Side-chain choices for a minibinder against a Marinitoga DUF2007 protein

How does a small helical binder cover exposed hydrophobic side chains while accommodating the charged and polar groups around them? That is the problem at this site on the DUF2007 domain-containing protein from Marinitoga, where helices display phenylalanine, methionine and leucine among acids, amides and an arginine. All structures and binding outcomes here are computed predictions, and none comes from an experiment.

The target sequence: MWKILKSHINDFEAQMIKQLLESNGINVLLKAPKEIGIGSEFFGNGTIMNLYVNEEDYNVAKQILENREAE

The starting binder: SRKRRAEDEALGRRIRRLIREYVAEIAGYEVDSPELELAQYRKILQVLDEMAAVIPKFRLLPDVQAGIDRLIAALKAEYGAKAREAQARVNQ

Backbone model:
Amino acid sequence: MWKILKSHINDFEAQMIKQLLESNGINVLLKAPKEIGIGSEFFGNGTIMNLYVNEEDYNVAKQILENREAE
Amino acid sequence: SRKRRAEDEALGRRIRRLIREYVAEIAGYEVDSPELELAQYRKILQVLDEMAAVIPKFRLLPDVQAGIDRLIAALKAEYGAKAREAQARVNQ
Repeated sequence: MWKILKSHINDFEAQMIKQLLESNGINVLLKAPKEIGIGSEFFGNGTIMNLYVNEEDYNVAKQILENREAE
Repeated sequence: SRKRRAEDEALGRRIRRLIREYVAEIAGYEVDSPELELAQYRKILQVLDEMAAVIPKFRLLPDVQAGIDRLIAALKAEYGAKAREAQARVNQ
């Protein structure tokens, strides 16, 4: 079952978190909260993302992020 | 230490790839006027500034971060020049 790890974050930040988690063997799903047209996605900055991990990976994924992030 | 170093170096390479992909995607959008061309370059500059604000949150080792900063600076210089040239054409 997919569990939300981060919600309503910038798409570039979401991609960075995805790269970090996948490098640690954690599968990641990114979904926009609402459908965004192709033109909107080309500009990156306007896209809001939710980031999901499998429930069994949630605690490990959360720890990996906490060890990385400054706050 | 060695694990953090290896992870940061790999992440740094992936981040540089992402930066280039984002810029290339915007730059590849077809435009047919000097005004749209200028807007395209300014969007690239804006996105680069936003990336520069996000990446430090990941607390990369200083040398890895510096490599990313150099890439962003080089891209900003390139597209800054393109924006100035496009602005001149708009003013004509």

Each round compares one replacement in the binder with the running best, initially the starting design. Only a replacement predicted to improve binding is carried forward.

Suppose R59G were introduced in a binder loop, where Arg59 only grazes the target's Arg68, Glu69 and Ala70. What would happen to binding? Probably little change at all. Gly59 stays marginally in touch with Arg68, and binder Phe58 loses its backbone hydrogen bond to that residue. The arginine side chain at position 59 seems to contribute little.

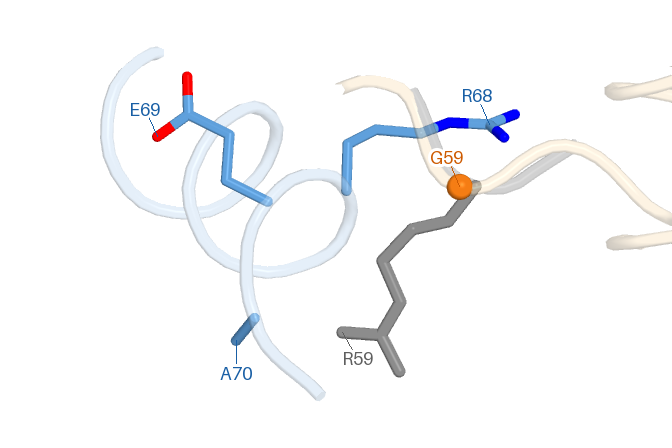
R59G, with the old side chain in gray, the new residue in orange and target Arg68, Glu69 and Ala70 in blue. Only one of the repeated predictions is pictured each time, with dashes for its possible hydrogen bonds; some don't hold up in repeat predictions, and the text doesn't count them.

Glu50, in the binder's second helix, just brushes target Asn45. Does the E50H variant enhance binding? No, predicted binding is essentially unaltered. His50 rests against target Asn10 and hydrogen-bonds to it, while the salt bridge from binder Lys57 to target Glu13 disappears. The gain and the loss may offset each other.

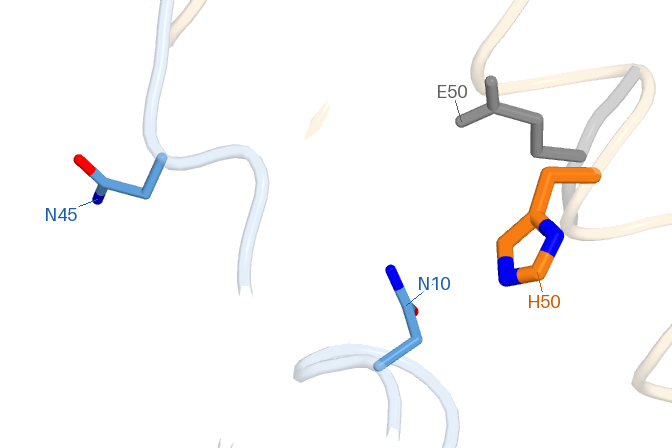
E50H beside target Asn10 and Asn45.

Phe58, in the same binder helix, lies against target Met16 and Ile17 and makes a backbone hydrogen bond to Arg68. How is binding affected by F58E? Very negatively, in the prediction. The variant cannot be placed reliably on the target, so its contacts are unknown. A likely cause is the cost of putting a carboxylate where an aromatic ring covers hydrophobic side chains.

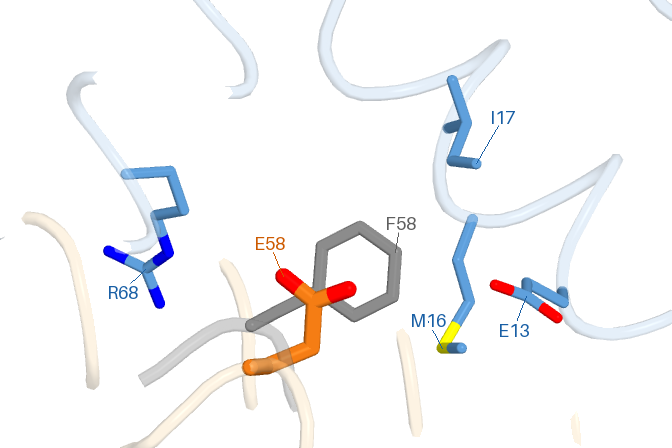
F58E with target Glu13, Met16, Ile17 and Arg68.

What does E50D, which shortens the binder glutamate that skims target Asn45, do to the strength of the complex? Nothing notable is predicted. Asp50 forms a hydrogen bond to Asn45, but such a bond may do little more than replace those both groups would make with water.

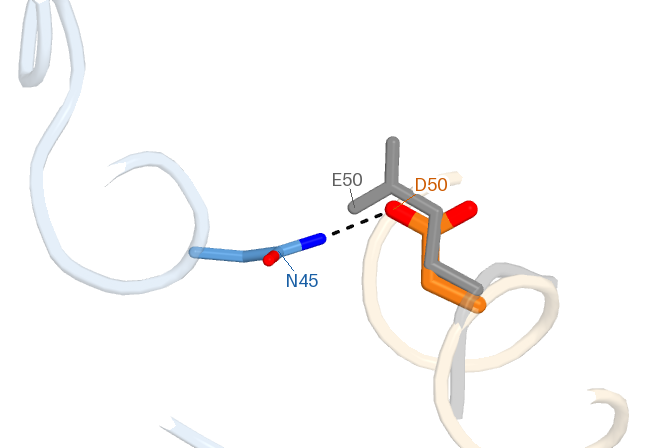
E50D next to target Asn45.

Arg4, in the binder's first helix, leans on target Arg68, bringing like charges close together. Does R4W leave binding intact? Yes, it is expected to be essentially untouched. Trp4 also lies against Arg68, but binder Glu7 loses its hydrogen bond to target Asn24, and binder Tyr22 its contact with target Asp11. These losses may cancel any relief from repulsion.

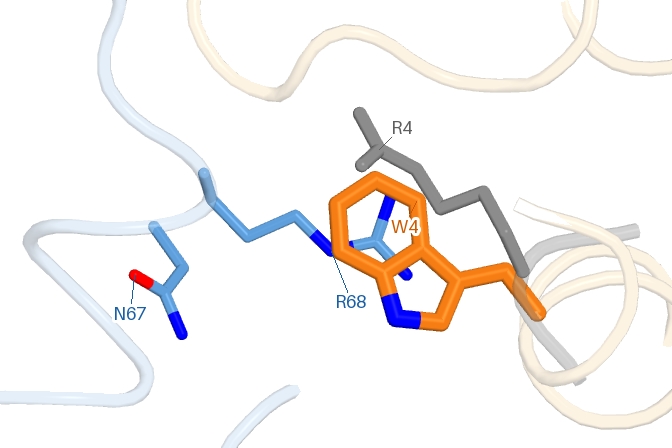
R4W alongside target Asn67 and Arg68.

Suppose A24E were introduced in the binder's first helix, where Ala24 has no lasting contact with the target. What would happen? Predicted binding stays about the same. Glu24 finds no regular partner either, which suggests that the position lies outside the interface.

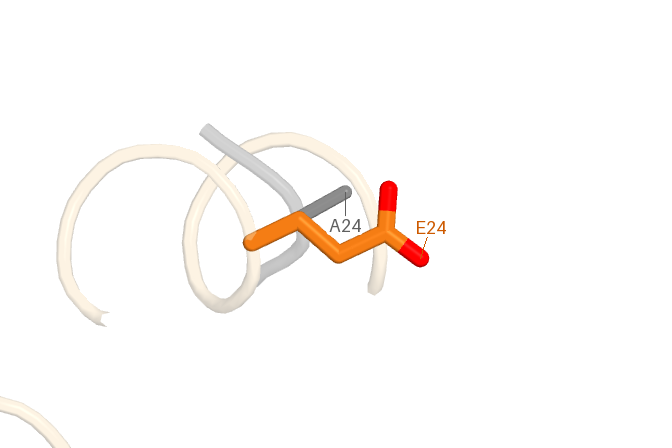
A24E, with no target residue near enough to be drawn.

Does R59Y, at the binder loop arginine that lightly meets target Arg68, Glu69 and Ala70, enhance binding? Yes, it enhances predicted binding, and this variant becomes the running best. Tyr59 settles against Arg68 and Glu69, and binder Arg4 gains a hydrogen bond to the Arg68 backbone, though binder Tyr22 loses its packing against target Asp11. Since glycine does about as well as arginine here, the benefit probably comes from adding the ring, a broad surface for the aliphatic parts of those charged target residues.

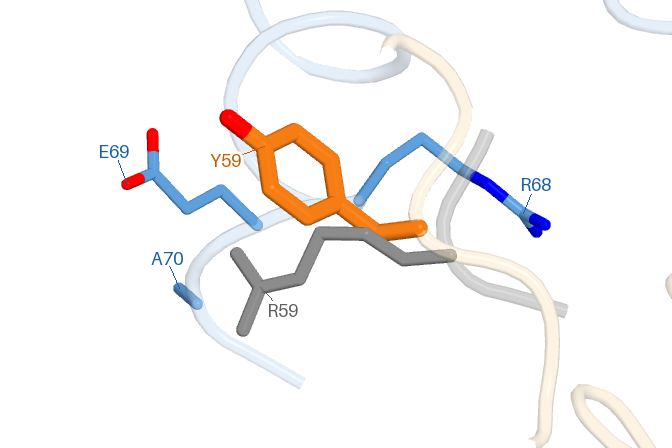
R59Y with target Arg68, Glu69 and Ala70.

Asp8, in the binder's first helix, forms a salt bridge with target Arg68. How is binding affected by D8I? Negatively, and by a large predicted margin. Ile8 hardly reaches Arg68, the binder shifts on the target, and binder Arg4 loses its hold on Arg68 too. New contacts from binder Tyr22 to target Asp11 and Gln15, and from binder Gln40 to target Phe43, do not compensate. The salt bridge appears to anchor this end of the helix.

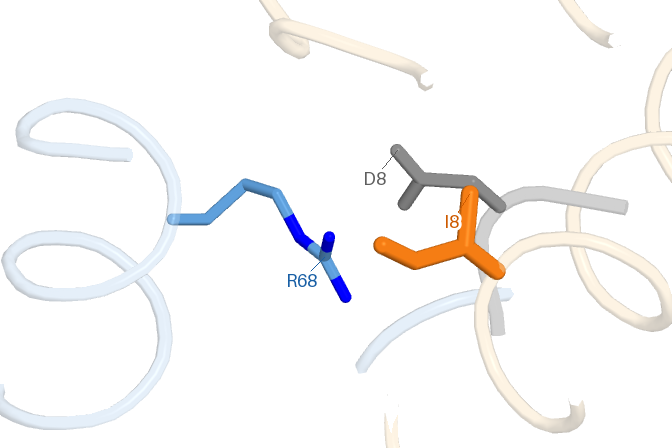
D8I near target Arg68.

What does R14S do to the strength of the complex, given that Arg14 in the binder's first helix lies along target Gln19? Nothing notable, as modelled. Ser14 keeps the contact and adds a hydrogen bond to Gln19, so arginine's length and charge both seem dispensable.

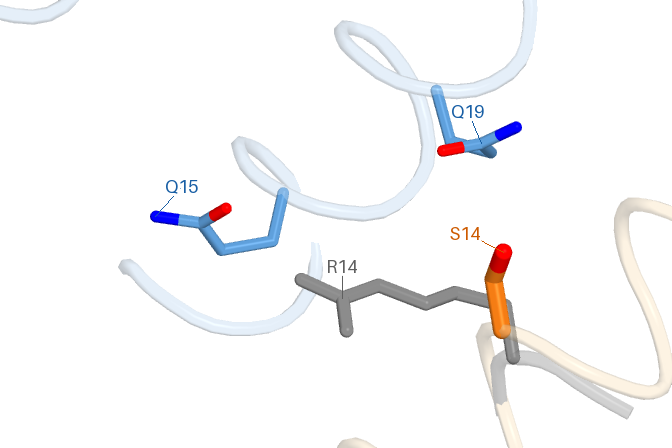
R14S beside target Gln15 and Gln19.

In the running best, Tyr22 of the first helix hydrogen-bonds to target Asp11 and rests against Phe12. Does Y22E leave binding intact? Yes, predicted binding is essentially untouched. Glu22 keeps no persistent contact with the target, so the tyrosine's interactions seem to be worth less than their appearance suggests.

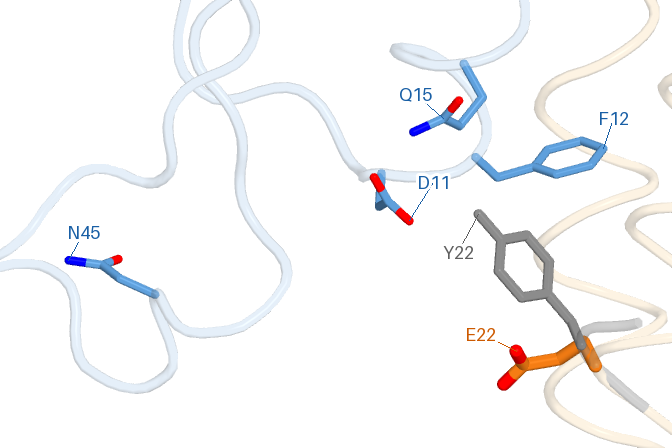
Y22E with target Asp11, Phe12, Gln15 and Asn45.

Suppose L60E were introduced at binder Leu60, a loop residue with only a glancing contact to target Arg68. What would happen to binding? It would probably weaken greatly, and the computation finds no dependable arrangement of the complex. The leucine's slight contact does not explain this. It may support the shape of the loop next to binder Phe58 and Tyr59, but that is conjecture.

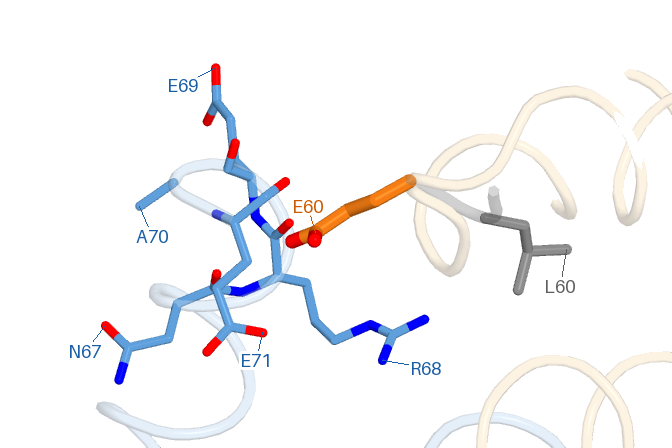
The L60E variant laid onto the earlier design's pose, with target Asn67, Arg68, Glu69, Ala70 and Glu71.

Met51, in the binder's second helix, sits against target Phe12. Does the M51I variant enhance binding? No, computed binding is much the same. Ile51 still meets Phe12, although binder Ile55 loses contact with target Met16. Either hydrophobic side chain seems adequate beside this ring.

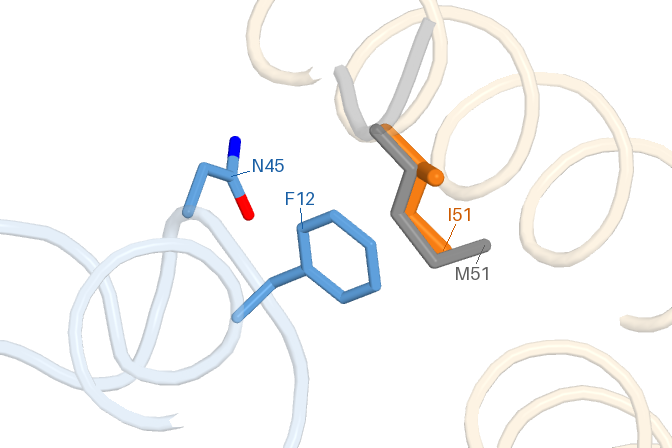
M51I near target Phe12 and Asn45.

How is binding affected by L18Y, in the binder's first helix, where Leu18 also touches target Phe12? Negatively, according to the prediction. Tyr18 contacts target Phe12 and Gln15, but binder Tyr22, a helical turn away, loses its interactions with target Asp11 and Phe12. Because Y22E gives those up at no clear cost, their loss is an incomplete explanation. The larger, more polar ring may simply fit beside Phe12 less well than leucine.

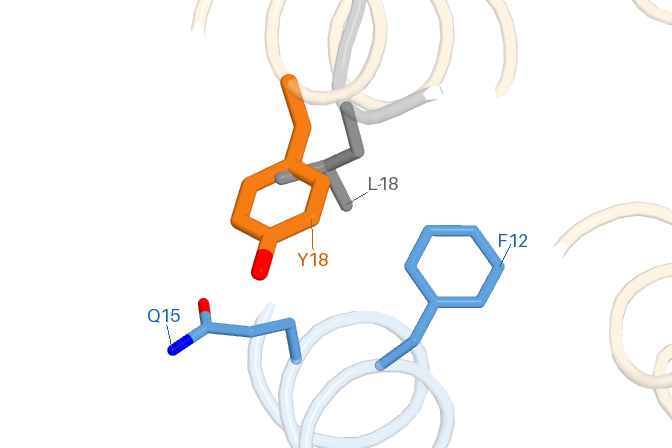
L18Y beside target Phe12 and Gln15.

Val54, in the binder's second helix, contacts target Phe12 and Glu13. What does V54I do to the strength of the complex? It is predicted to strengthen it, and it joins R59Y in the running best. Ile54 retains the valine's contacts and also reaches target Asn10. Its extra carbon probably fills spare room while preserving the branched, hydrophobic character of valine.

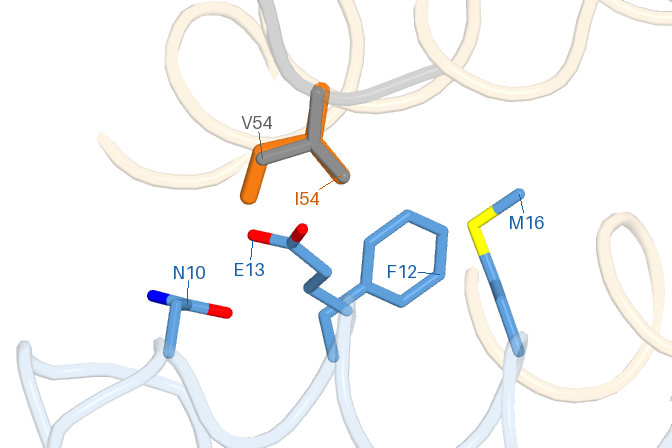
V54I with target Asn10, Phe12, Glu13 and Met16.

Binder Phe58 now lies against target Glu13, Met16 and Ile17, with its backbone hydrogen-bonded to Arg68. Does F58Q leave binding intact? No, it severely impairs predicted binding. Gln58 instead contacts target Glu71 and hydrogen-bonds to its backbone. Other contacts rearrange: binder Tyr59 picks up target Met16, for example, while the salt bridge from binder Lys57 to target Glu13 breaks. Glutamine is neutral, so the problem it shares with glutamate is probably the loss of hydrophobic cover.

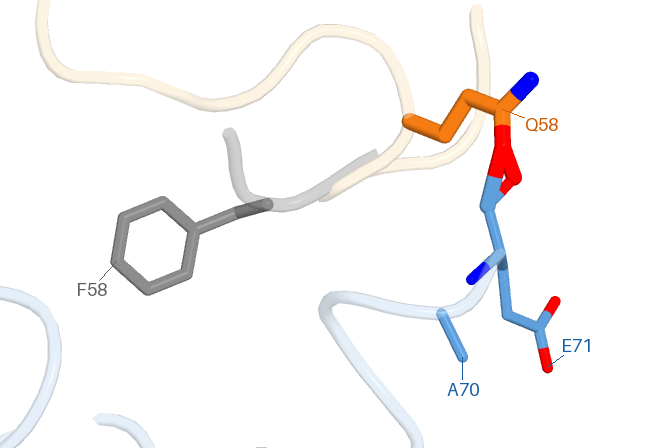
F58Q, with the old binder laid onto the new pose, near target Ala70 and Glu71.

Suppose R14F were introduced where binder Arg14 rests on target Gln19. What would happen to binding? It is expected to improve, and the replacement is carried forward with R59Y and V54I. Phe14 spans target Gln15 and Gln19, and binder Ile19 gains contact with target Phe12. Binder Lys3 loses a hydrogen bond to target Asn24, and binder Leu11 its contact with target Met16. As serine makes little difference here, the gain likely reflects a flat ring lying across the glutamines more than the removal of a charge.

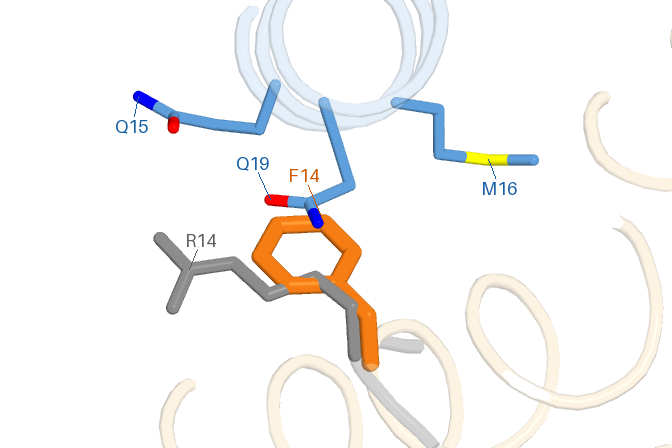
R14F alongside target Gln15, Met16 and Gln19.

With Ile54 and Phe14 in place, binder Tyr22 still hydrogen-bonds to target Asp11 and touches Phe12. Does Y22E enhance binding in this setting? No, predicted binding is again about the same. Glu22 now sits near the like charge of Asp11 without evident penalty, perhaps because water screens the repulsion.

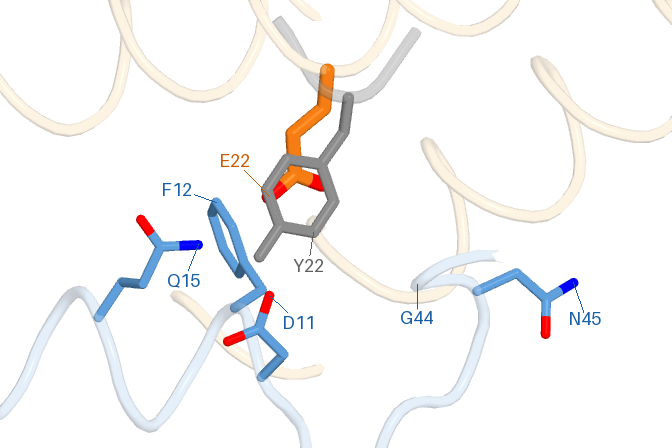
Y22E with target Asp11, Phe12, Gln15, Gly44 and Asn45.

How is binding affected by K57R, where Lys57 in the binder's second helix forms a salt bridge with target Glu13? It isn't, really, in the prediction. Arg57 makes the same bridge, suggesting that either positive group serves.

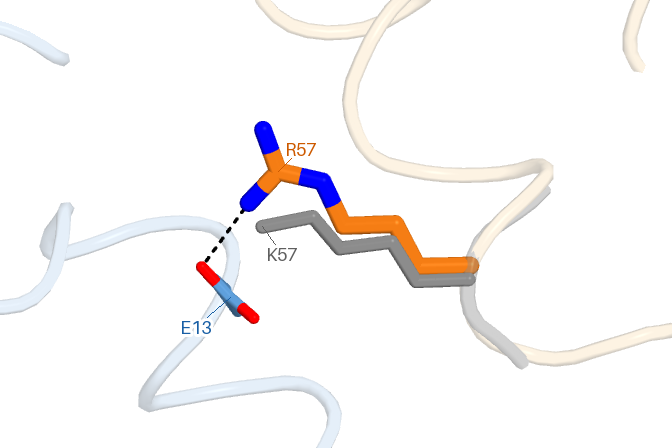
K57R next to target Glu13.

What does F58K do to the strength of the complex, replacing the binder phenylalanine that covers target Glu13, Met16 and Ile17 and has a backbone hydrogen bond to Arg68? It weakens the modelled complex greatly. Lys58 makes only a faint contact with Arg68. Binder Lys57 loses its bridge to target Glu13, and binder Tyr59 leaves target Glu69. A new backbone hydrogen bond from Tyr59 to Arg68 and a contact from binder Ile15 to target Phe12 do not make up for this. Acidic, neutral polar and basic replacements all fare badly, which points to a need for the hydrophobic bulk of the ring.

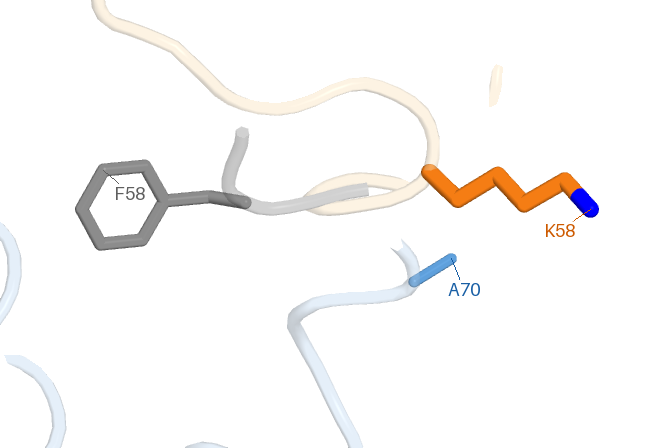
F58K, with the old binder laid onto the new pose, near target Ala70.

Which design ranks highest overall? The one combining R14F/V54I/R59Y, which is predicted to bind far better than the start and has a confidently modelled interface.

Its sequence: SRKRRAEDEALGRFIRRLIREYVAEIAGYEVDSPELELAQYRKILQVLDEMAAIIPKFYLLPDVQAGIDRLIAALKAEYGAKAREAQARVNQ

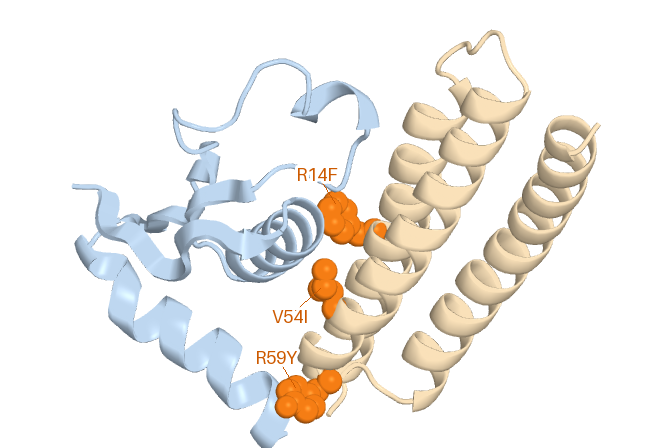
The whole final complex, with the target in pale blue, the binder in pale orange and the side chains of R14F/V54I/R59Y as orange spheres.

What, then, does this target want from a binder? The predictions favor a hydrophobic center, with binder Phe58 over target Met16 and Ile17, and binder Leu18, Ile19, Met51, Ile54 and Ile55 around target Phe12. Fit appears to matter here: isoleucine outranks valine at 54, leucine outranks tyrosine at 18, and methionine or isoleucine serves at 51. Around that center, they favor an acid at binder position 8 to pair with target Arg68, and aromatic rings against long polar side chains, with binder Phe14 on target Gln15 and Gln19 and binder Tyr59 on target Arg68 and Glu69.

Binder position 57 pairs with target Glu13 as either lysine or arginine, and positions 4, 22, 24 and 50 tolerate the replacements tried. An added hydrogen bond at 14 or 50 brings no clear predicted gain. Above all, the predictions favor avoiding a polar or charged side chain at 58, the loss of the Asp8 salt bridge, and a glutamate in place of Leu60, however slight that leucine's contact with the target looks.